# Supplementary Note: Mutations in a Minibinder Against a CopG-Family Ribbon-Helix-Helix Protein

The target is a ribbon-helix-helix protein of the CopG family from Hyphomicrobiales.

Target sequence: MTMETEKFTVNVNKEAMAAIREEARAQGIEASALIQRAIHKLAIDTEWMDKATSTMLKAQYKTIDKFVELSKVLFATGRFDEHFVLTVFQAAMEKPELKAQYERAIGGDAYAVKLPGKTPLNMYLGWYIKNAIGAEPKVDANNQPVRAQVRGEPIQSYTLLRHSGQ

Starting binder, the first reference: KLSDEEKIEAGVEYGSKKMKKLSDEQAEFFFDFIGGKILKKSPKISDNKLEMLLFQSFQFGKDEEVSEEEFEKFKKEFEEFLDKLFNQ

This is the structural model for those sequences.
């Protein structure tokens, strides 16, 4: 499935926005990510969307939550290097339950190429993995993020990471 | 006159239109390219805020890809747009 998005603008109560920003800060993510998830949850819980779309979005958020949890465990046990995004994916593939959850989110085999929606989900996962451990993109002299390319993995392109304590 | 935030949003929007013309693989590289260039022009924005703006503006799923020459042209066009936006 391709990930199509729509942009809209809404005025929100100022005190509500302040509370949302504080919660996002506590979770280490952006307020817009928290709001986006809340909007998706509303659409899912109300059953306004077709079941296939609802099931896919649920699977994507469950996968994000599981990859975030795994990232924190791996980082706490010293498994960080600049290829940390790949390390998390490889560790997830070694766990049958988590591999199956990821496959539900992409709608196919974990190693298949050209599944609709796989690339954007993998980029979201990379972003959440980075945030889960407070890492930054590794950049070159031109302030450009450095990417790795690998073959035979569920993620074949990802940003290299650096950690401020490294 | 545009604020730094308005300039950032304009840069993200301009870049996102190029993304629709790229393969997903090219788009991944272009995403990082855009992010790095905007961050250099406006270093006060957090890396996370910028990446989230990019994620929320970008759309994938184009079946075509452009030549390496055209991809370099897109990068150059973005740099020129960004320079004009932040200098004028």
């Amino acid at each position: 499935m391709t990930m199509e998005t729509e942009k809209f603008t809404v005025n929100v109560n100022k005190e509500a926005m302040a509370a949302i920003r504080e919660e996002a800060r506590a979770q280490g993510i952006e307020a817009s990510a928290l709001i986006q998830r809340a909007i998706h949850k509303l659409a899912i819980d109300t059953e306004w969307m077709d079941k296939a779309t609802s099931t896919m979005l649920k699977a994507q958020y469950k996968t994000i939550d599981k990859f975030v949890e795994l990232s924190k465990v791996l980082f706490a046990t010293g498994r960080f290097d600049e290829h940390f995004v790949l390390t998390v994916f490889q560790a997830a593939m070694e766990k049958p339950e988590l591999k199956a959850q990821y496959e539900r989110a992409i709608g196919g085999d974990a190693y298949a190429v050209k599944l609709p929606g796989k690339t954007p989900l993998n980029m979201y996962l990379g972003w959440y993995i980075k945030n889960a451990i407070g890492a930054e993109p590794k950049v070159d002299a031109n302030n450009q993020p450095v990417r790795a390319q690998v073959r035979g993995e569920p993620i074949q392109s990802y940003t290299l990471l650096r950690h401020s304590g490294q | 006159k545009l604020s730094d935030e308005e300039k950032i949003e304009a840069g993200v929007e301009y870049g996102s239109k190029k993304m629709k013309k790229l393969s997903d693989e090219q788009a991944e590289f272009f995403f990082d390219f855009i992010g790095g260039k905007i961050l250099k022009k406006s270093p006060k924005i957090s890396d996370n805020k910028l990446e989230m703006l990019l994620f929320q503006s970008f759309q994938f799923g184009k079946d075509e890809e452009v030549s390496e020459e055209e991809f370099e042209k897109f990068k150059k066009e973005f740099e020129e747009f960004l320079d004009k936006l932040f200098n004028q």

Structures and outcomes alike were computed, not measured: each effect on binding was judged from a modelled complex.

## Helix 3 at M123, Y124 and W127

The first design carried F55->W. In the reference, F55 sat on the binder's third helix and lay against the target's M123, Y124 and W127, a largely nonpolar and aromatic surface. Against the target, the F55->W variant was predicted to perform worse than the reference, which was kept. The model did not place W55 reliably, so its contacts cannot explain the result. One inference is that the larger indole fitted this site less well than the phenyl ring.

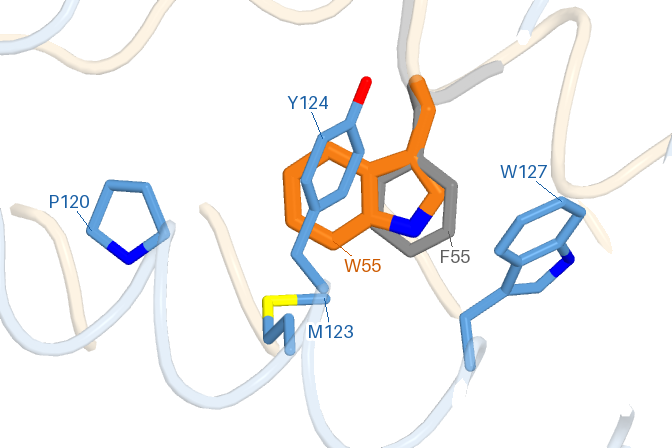
Close-up of F55->W, with the old side chain in gray, the new one in orange and the target's P120, M123, Y124 and W127 in blue. Only one of the repeated predictions is pictured each time, with dashes for its possible hydrogen bonds; only those that persist from model to model count as bonds in the text.

The next design tested F55->D at the same position, replacing the aromatic ring with a short, negatively charged side chain. The mutation was predicted to be strongly destabilizing for binding, and the reference again stood. D55 had no dependable placement either. The likely reason is polarity: a carboxylate offers little to a surface formed by a methionine and two aromatic residues.

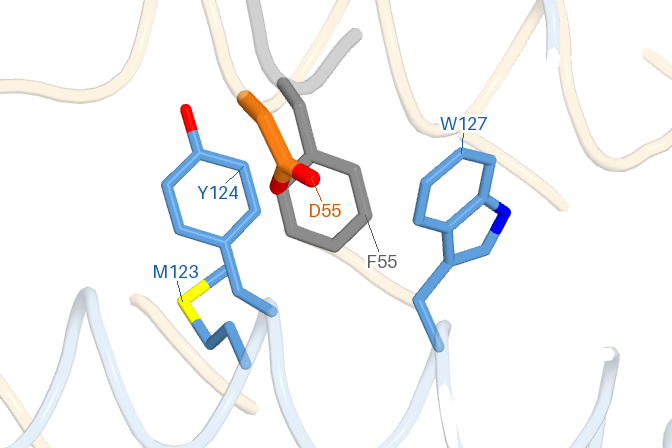
Close-up of F55->D beside the target's M123, Y124 and W127.

## Helix 2 at P145 and R147

G35->Q came next. G35, on the binder's second helix, had no steady contact with the target. The variant was flagged as probably tighter than the reference in the computed comparison, and G35->Q was carried forward. Q35 now lay against the target's P145. Elsewhere, F29 lost its contact with Q149 and D32 its packing against R147. The gain may reflect the added side chain, which reached a target residue that glycine could not.

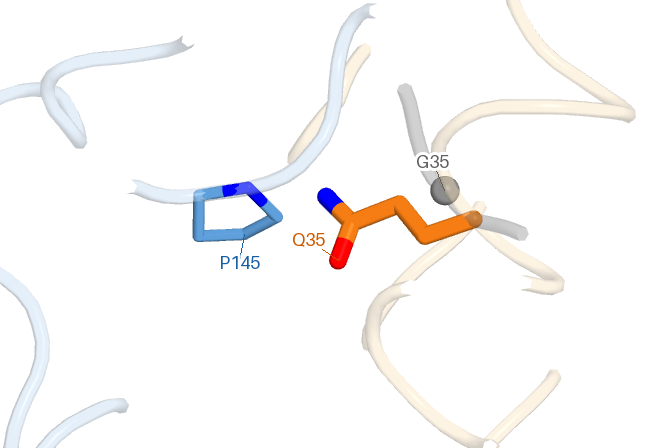
Close-up of G35->Q beside the target's P145.

A triple design followed, E28->Q/F31->W/Q56->R. In the reference, E28 touched the target's T119, M123 and R147, with a salt bridge to R147 and a hydrogen bond to S157. F31 lay against M123, while Q56 on helix 3 hydrogen-bonded to both the side chain and the backbone of S32. With all three mutations, binding was predicted to suffer badly, and the reference was unchanged. None of the new side chains was placed with confidence. Loss of the negative charge opposite R147 may have contributed, but the three effects cannot be separated.

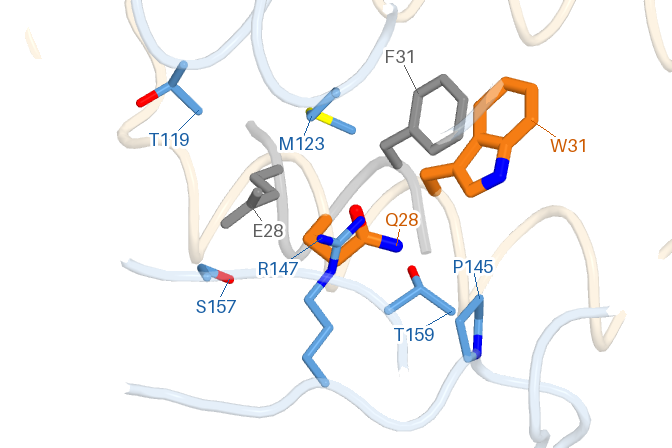
Close-up of E28->Q and F31->W, with the variant laid onto the earlier design's pose, beside the target's T119, M123, P145, R147, S157 and T159.

The next design combined D24->E/F33->Y/G36->E, all on helix 2. D24 had touched the target's T119 and P120, F33 had rested on Q144, and G36 had made only slight contact with N142, N143 and Q144. The triple variant was predicted to perform worse than the reference, which was retained. E24 now reached P116 and P120 and hydrogen-bonded to the backbone of G117; E36 met Q144, but Y33 had no steady contact. E28 no longer packed against R147, D32 left P145, and E51 lost its hydrogen bond to W127. These losses may have outweighed the new contacts, though no single mutation can be held responsible.

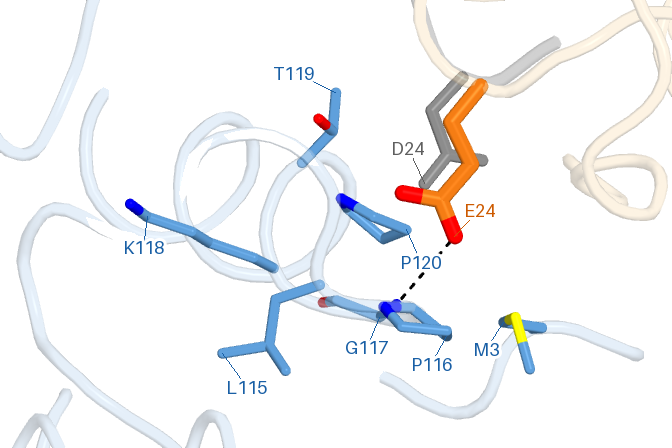
Close-up of D24->E beside the target's M3, L115, P116, G117, K118, T119 and P120.

## Helix 3 at S32 and A33

Q56->L was tested alone. Q56 contacted the target's S32 and made hydrogen bonds to its side chain and its backbone. The mutation was predicted to be strongly destabilizing for binding, so Q56 stayed in the reference. L56 only grazed T5, S32 and Q36, and both hydrogen bonds to S32 were gone. N48 also lost its hydrogen bond to W127. The probable reason is that leucine, being nonpolar, cannot replace the hydrogen bonds of glutamine's amide.

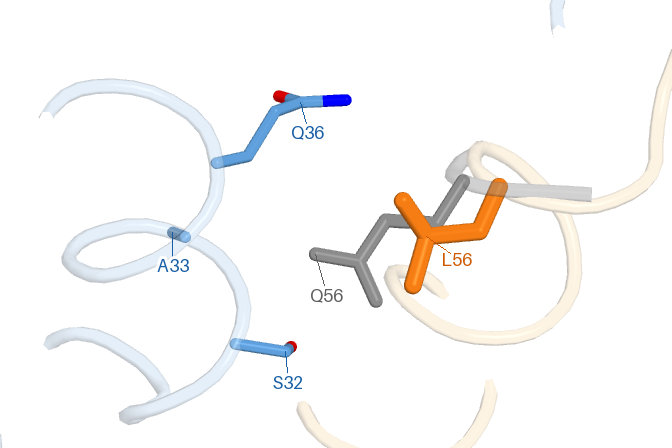
Close-up of Q56->L beside the target's S32, A33 and Q36.

One turn earlier on the same helix, M52->F replaced a flexible nonpolar side chain with a rigid aromatic one. M52 had lain against the target's E30, A33 and W127. The variant was flagged as probably looser than the reference in the computed comparison, and was not adopted. F52 kept A33 and W127 and gained S32, but left E30. Q56 lost both hydrogen bonds to S32, and E51 lost its bond to W127. The bulkier ring may have disturbed these polar neighbors.

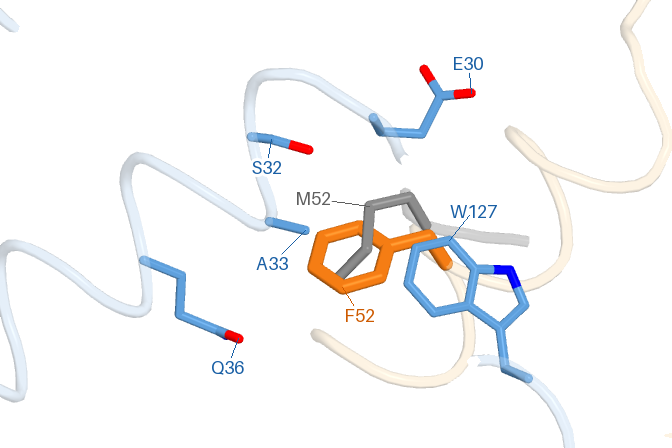
Close-up of M52->F beside the target's E30, S32, A33, Q36 and W127.

## Helix 2 at R147

D32->Q removed a negative charge from helix 2. D32 had touched the target's P145 and formed a salt bridge with R147. Binding was predicted to be essentially unaffected, and the reference stayed as it was. Q32 still packed against R147, but without the salt bridge. L39 gained contact with P145, and F60 gained a backbone-to-backbone hydrogen bond with M3, while E28 lost its packing on R147 and E51 its hydrogen bond to W127. The retained contact and these gains may have offset the losses.

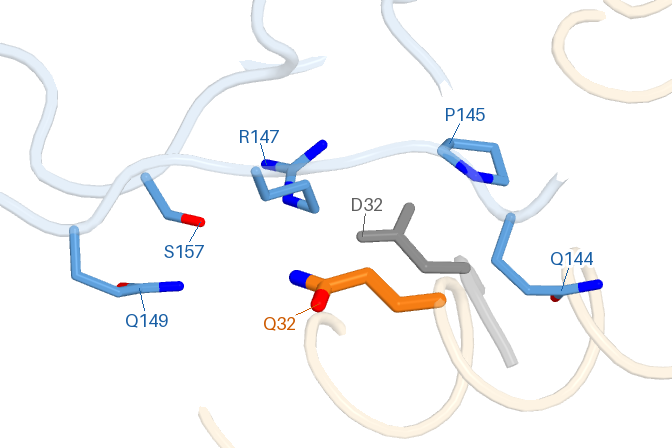
Close-up of D32->Q beside the target's Q144, P145, R147, Q149 and S157.

## Helix 3 from E30 to W127

K49->V exchanged a long, positively charged side chain on helix 3 for a short nonpolar one. K49 had lain against the target's E30. The variant was predicted to perform worse than the reference, which kept its lysine. V49 made no steady contact with the target. The simplest inference is that valine lost both the reach and the positive charge suited to an acidic neighbor.

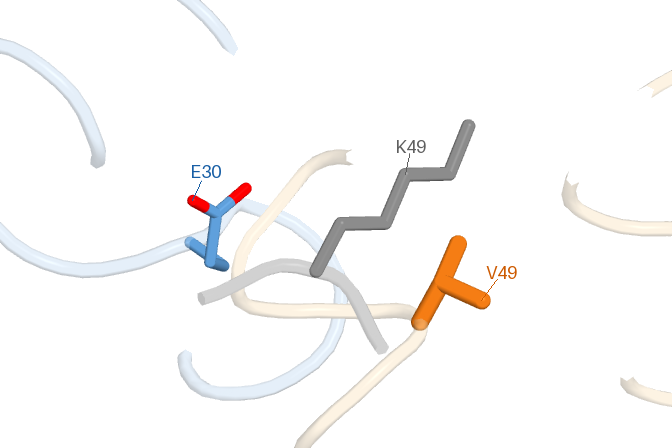
Close-up of K49->V beside the target's E30.

Position 55 was then revisited with F55->L, which exchanged an aromatic side chain for a smaller, branched one. F55 still lay against the target's M123, Y124 and W127. The mutation was predicted to be stabilizing for binding and became part of the reference. L55 touched the same three residues. N48 gained a backbone hydrogen bond to W127, F29 met Q149 and Q56 met Q36, whereas E28 lost its salt bridge with R147 and E51 its hydrogen bond to W127. Leucine may simply suit the space better while remaining nonpolar; the contact list alone does not settle the point.

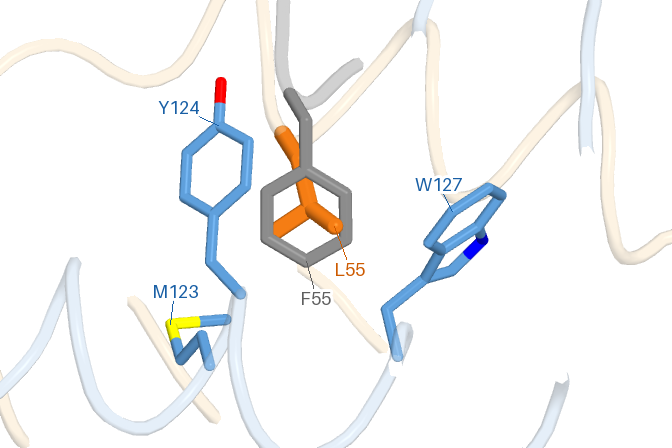
Close-up of F55->L beside the target's M123, Y124 and W127.

## Around M123, Q144 and E30

The following design carried F31->L/F33->E/S46->Y. F31 packed against the target's M123, F33 made slight contact with Q144, and S46, in a loop, brushed E30. The combination was flagged as probably much looser than the reference in the computed comparison, and the reference remained in place. L31 still met M123, E33 had no steady contact and Y46 only brushed E30. New salt bridges even appeared, from E13 to K7 and from E28 to R147. The contacts therefore do not explain the large loss, and it cannot be assigned to one mutation.

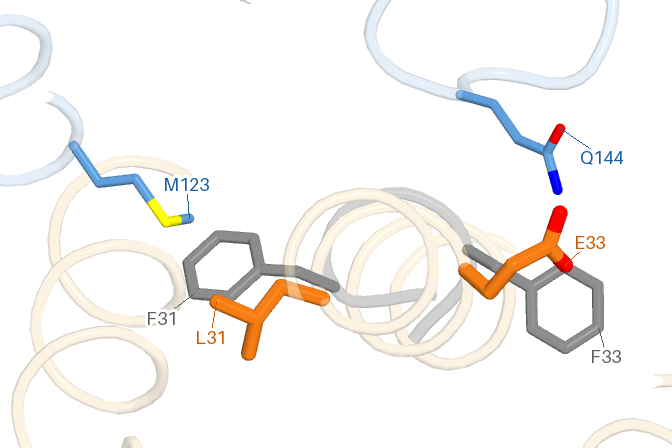
Close-up of F31->L and F33->E beside the target's M123 and Q144.

D24->N/Q35->W/L55->F came next, restoring phenylalanine at position 55 alongside two changes on helix 2. In the reference, D24 touched the target's T119, Q35 touched P145, and L55 packed against M123, Y124 and W127. Binding was predicted to suffer badly, and none of the three was adopted. N24 still met T119, W35 spanned P137 and P145, and F55 kept its three neighbors while adding a backbone hydrogen bond to Y124. N48, however, lost its hydrogen bond to E30 and its backbone bond to W127, and M52 left Y124. Those losses offer a partial explanation, without showing which mutation caused them.

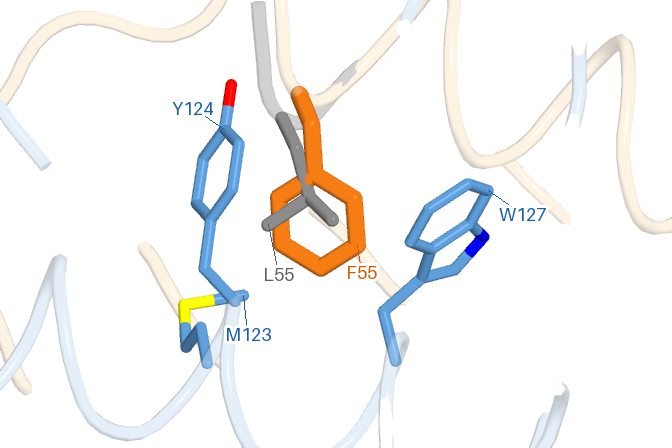
Close-up of L55->F beside the target's M123, Y124 and W127.

L55->A then tested position 55 by itself, cutting the side chain down to a single methyl group. L55 had been in contact with the target's M123, Y124 and W127. The variant was predicted to perform far worse than the reference, which retained leucine. A55 made only slight contact with Y124, and E28 lost its contact with M123. Alanine was probably too small to fill the space that leucine had occupied.

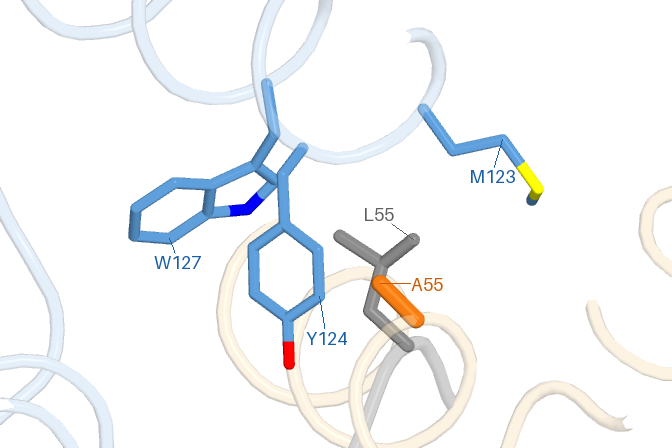
Close-up of L55->A beside the target's M123, Y124 and W127.

## The N142–P145 loop and T5

A further helix 2 design combined D24->E/G36->Y/L39->Q. D24 touched the target's T119, G36 made slight contact with N142, N143, Q144 and P145, and L39 brushed N143. The combination was predicted to be neutral for binding, and the reference was left unchanged. E24 hydrogen-bonded to T119, while Y36 packed on N142, N143 and Q144 and hydrogen-bonded to the backbone of N142. Q39 had no steady contact. E28 regained its salt bridge with R147 but lost its hydrogen bond to S157, and D47 left P137. The gains and losses may have balanced.

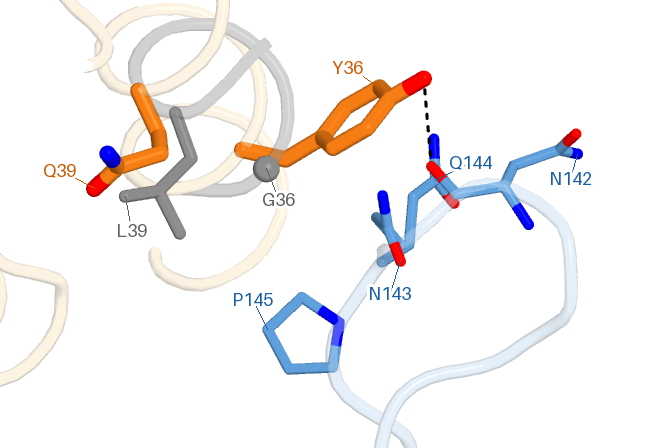
Close-up of G36->Y and L39->Q beside the target's N142, N143, Q144 and P145.

S57->N enlarged a polar side chain near the end of helix 3. S57 had no steady contact with the target. The variant was flagged as probably indistinguishable from the reference in the computed comparison, and serine was kept. N57 only brushed the target's T5; D32 gained contact with Q144, and E28 lost its hydrogen bond to S157. So slight a new contact would be expected to matter little.

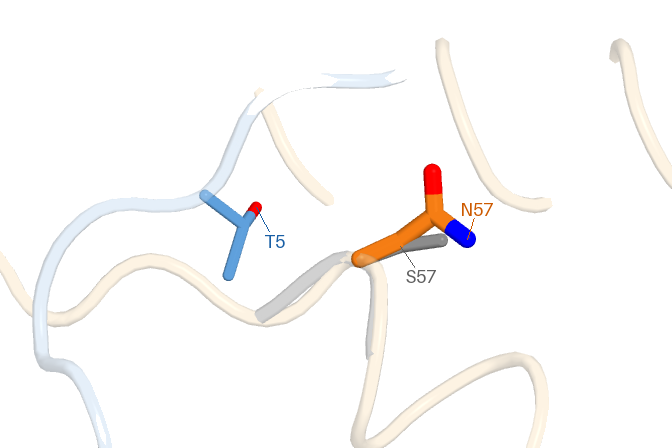
Close-up of S57->N beside the target's T5.

## From S157 to the N142–Q144 loop

E28->R/F58->L/F60->L reversed a charge on helix 2 and replaced two loop phenylalanines. E28 touched the target's T119 and M123 and hydrogen-bonded to S157; F58 brushed T5 and M123, and F60 packed on M3 and P120. Binding was predicted to suffer, and the reference was retained. R28 kept its contacts and its bond to S157, L58 packed on P120 and M123, and L60 lost M3. A positive charge in the neighborhood of R147 may have been unfavorable, but the leucines could also have contributed.

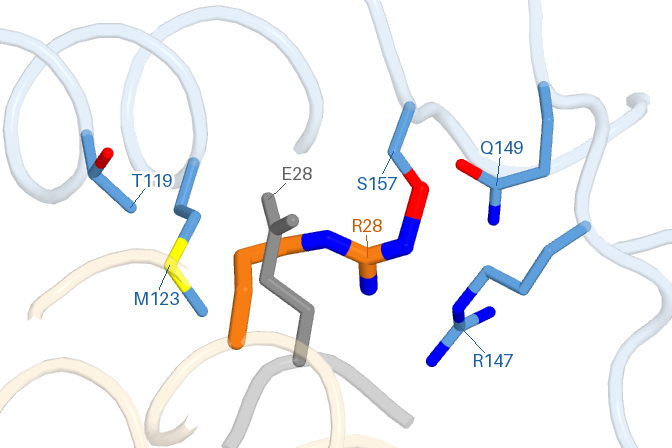
Close-up of E28->R beside the target's T119, M123, R147, Q149 and S157.

The next design carried F30->Y/K37->R/L39->K. Neither F30 nor K37 had a steady contact, and L39 only brushed the target's N143. The variant was predicted to perform better than the reference, and all three mutations were carried forward. K39 packed on N143, R37 made slight contact with N142 and Q144, and Y30 still had no steady contact. E28 regained its salt bridge with R147, and D32 met Q144. Long, polar side chains may suit this polar loop, though the gain belongs to the combination.

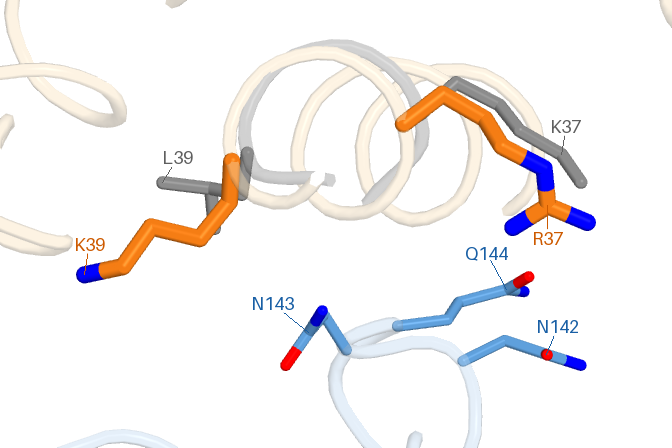
Close-up of K37->R and L39->K beside the target's N142, N143 and Q144.

E28->Q/F31->R/Q56->K was then built on that reference. E28 contacted the target's T119, M123 and R147, with a salt bridge to R147 and a hydrogen bond to S157. F31 lay on M123; Q56 packed on S32 and Q36 and hydrogen-bonded to the side chain and backbone of S32. The combination was predicted to be strongly destabilizing for binding, and the reference was kept. Q28 met only M123, R31 placed a positive charge near R147, and K56 kept one hydrogen bond to S32 while its backbone bonded to T5. Losing a negative charge and adding a positive one near R147 probably hurt, but the share of each mutation is unknown.

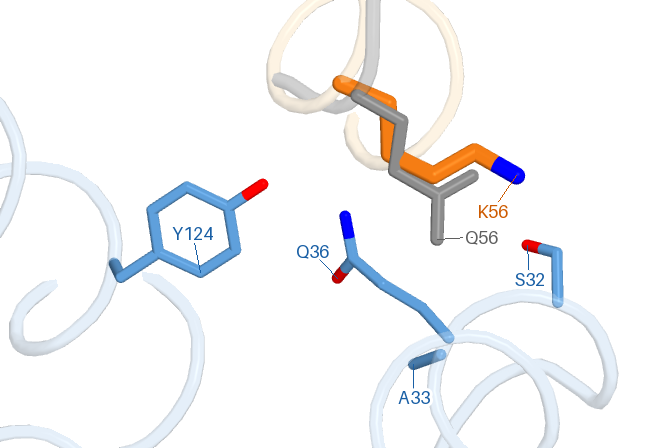
Close-up of Q56->K beside the target's S32, A33, Q36 and Y124.

## The complete modelled complex

The best design overall was the reference carrying F30->Y, G35->Q, K37->R, L39->K and F55->L. It was predicted to bind far better than the starting binder, and its modelled interface was confident.

Final binder sequence: KLSDEEKIEAGVEYGSKKMKKLSDEQAEFYFDFIQGRIKKKSPKISDNKLEMLLLQSFQFGKDEEVSEEEFEKFKKEFEEFLDKLFNQ

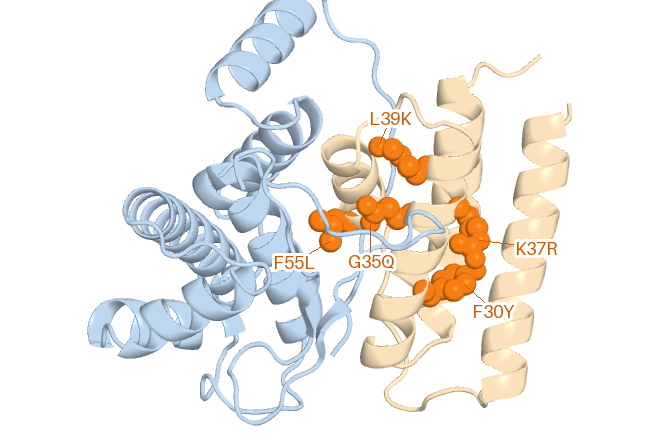
The whole final complex, with the target in pale blue, the binder in pale orange and the side chains that differ from the start as orange spheres.

## What this target wants from a binder

The predictions favor a mid-sized, nonpolar side chain at binder position 55, facing the target's M123, Y124 and W127. Leucine was preferred to phenylalanine; tryptophan, aspartate and alanine each lost ground when tested alone. Nearby, they favor methionine over phenylalanine at 52, lysine over valine at 49 beside E30, and glutamine over leucine at 56, where it hydrogen-bonds to S32. N48 and E51 also make polar contacts around W127 and K130 in the final model, but neither was mutated.

On helix 2, glutamine was favored over glycine at 35, beside P145. A negative charge at 28 appears suited to R147, and positive charges at 28 or 31 look risky, although those positions were changed only in combinations. The charge at 32 seems less critical, since glutamine was predicted to serve about as well as aspartate. Lysine at 39 and arginine at 37 may help along the N142–Q144 loop, but their separate contributions remain unresolved.

Overall, the predictions favor keeping the nonpolar center well filled but not overfilled, preserving the hydrogen bonds at its edge, and matching charge to E30 and R147.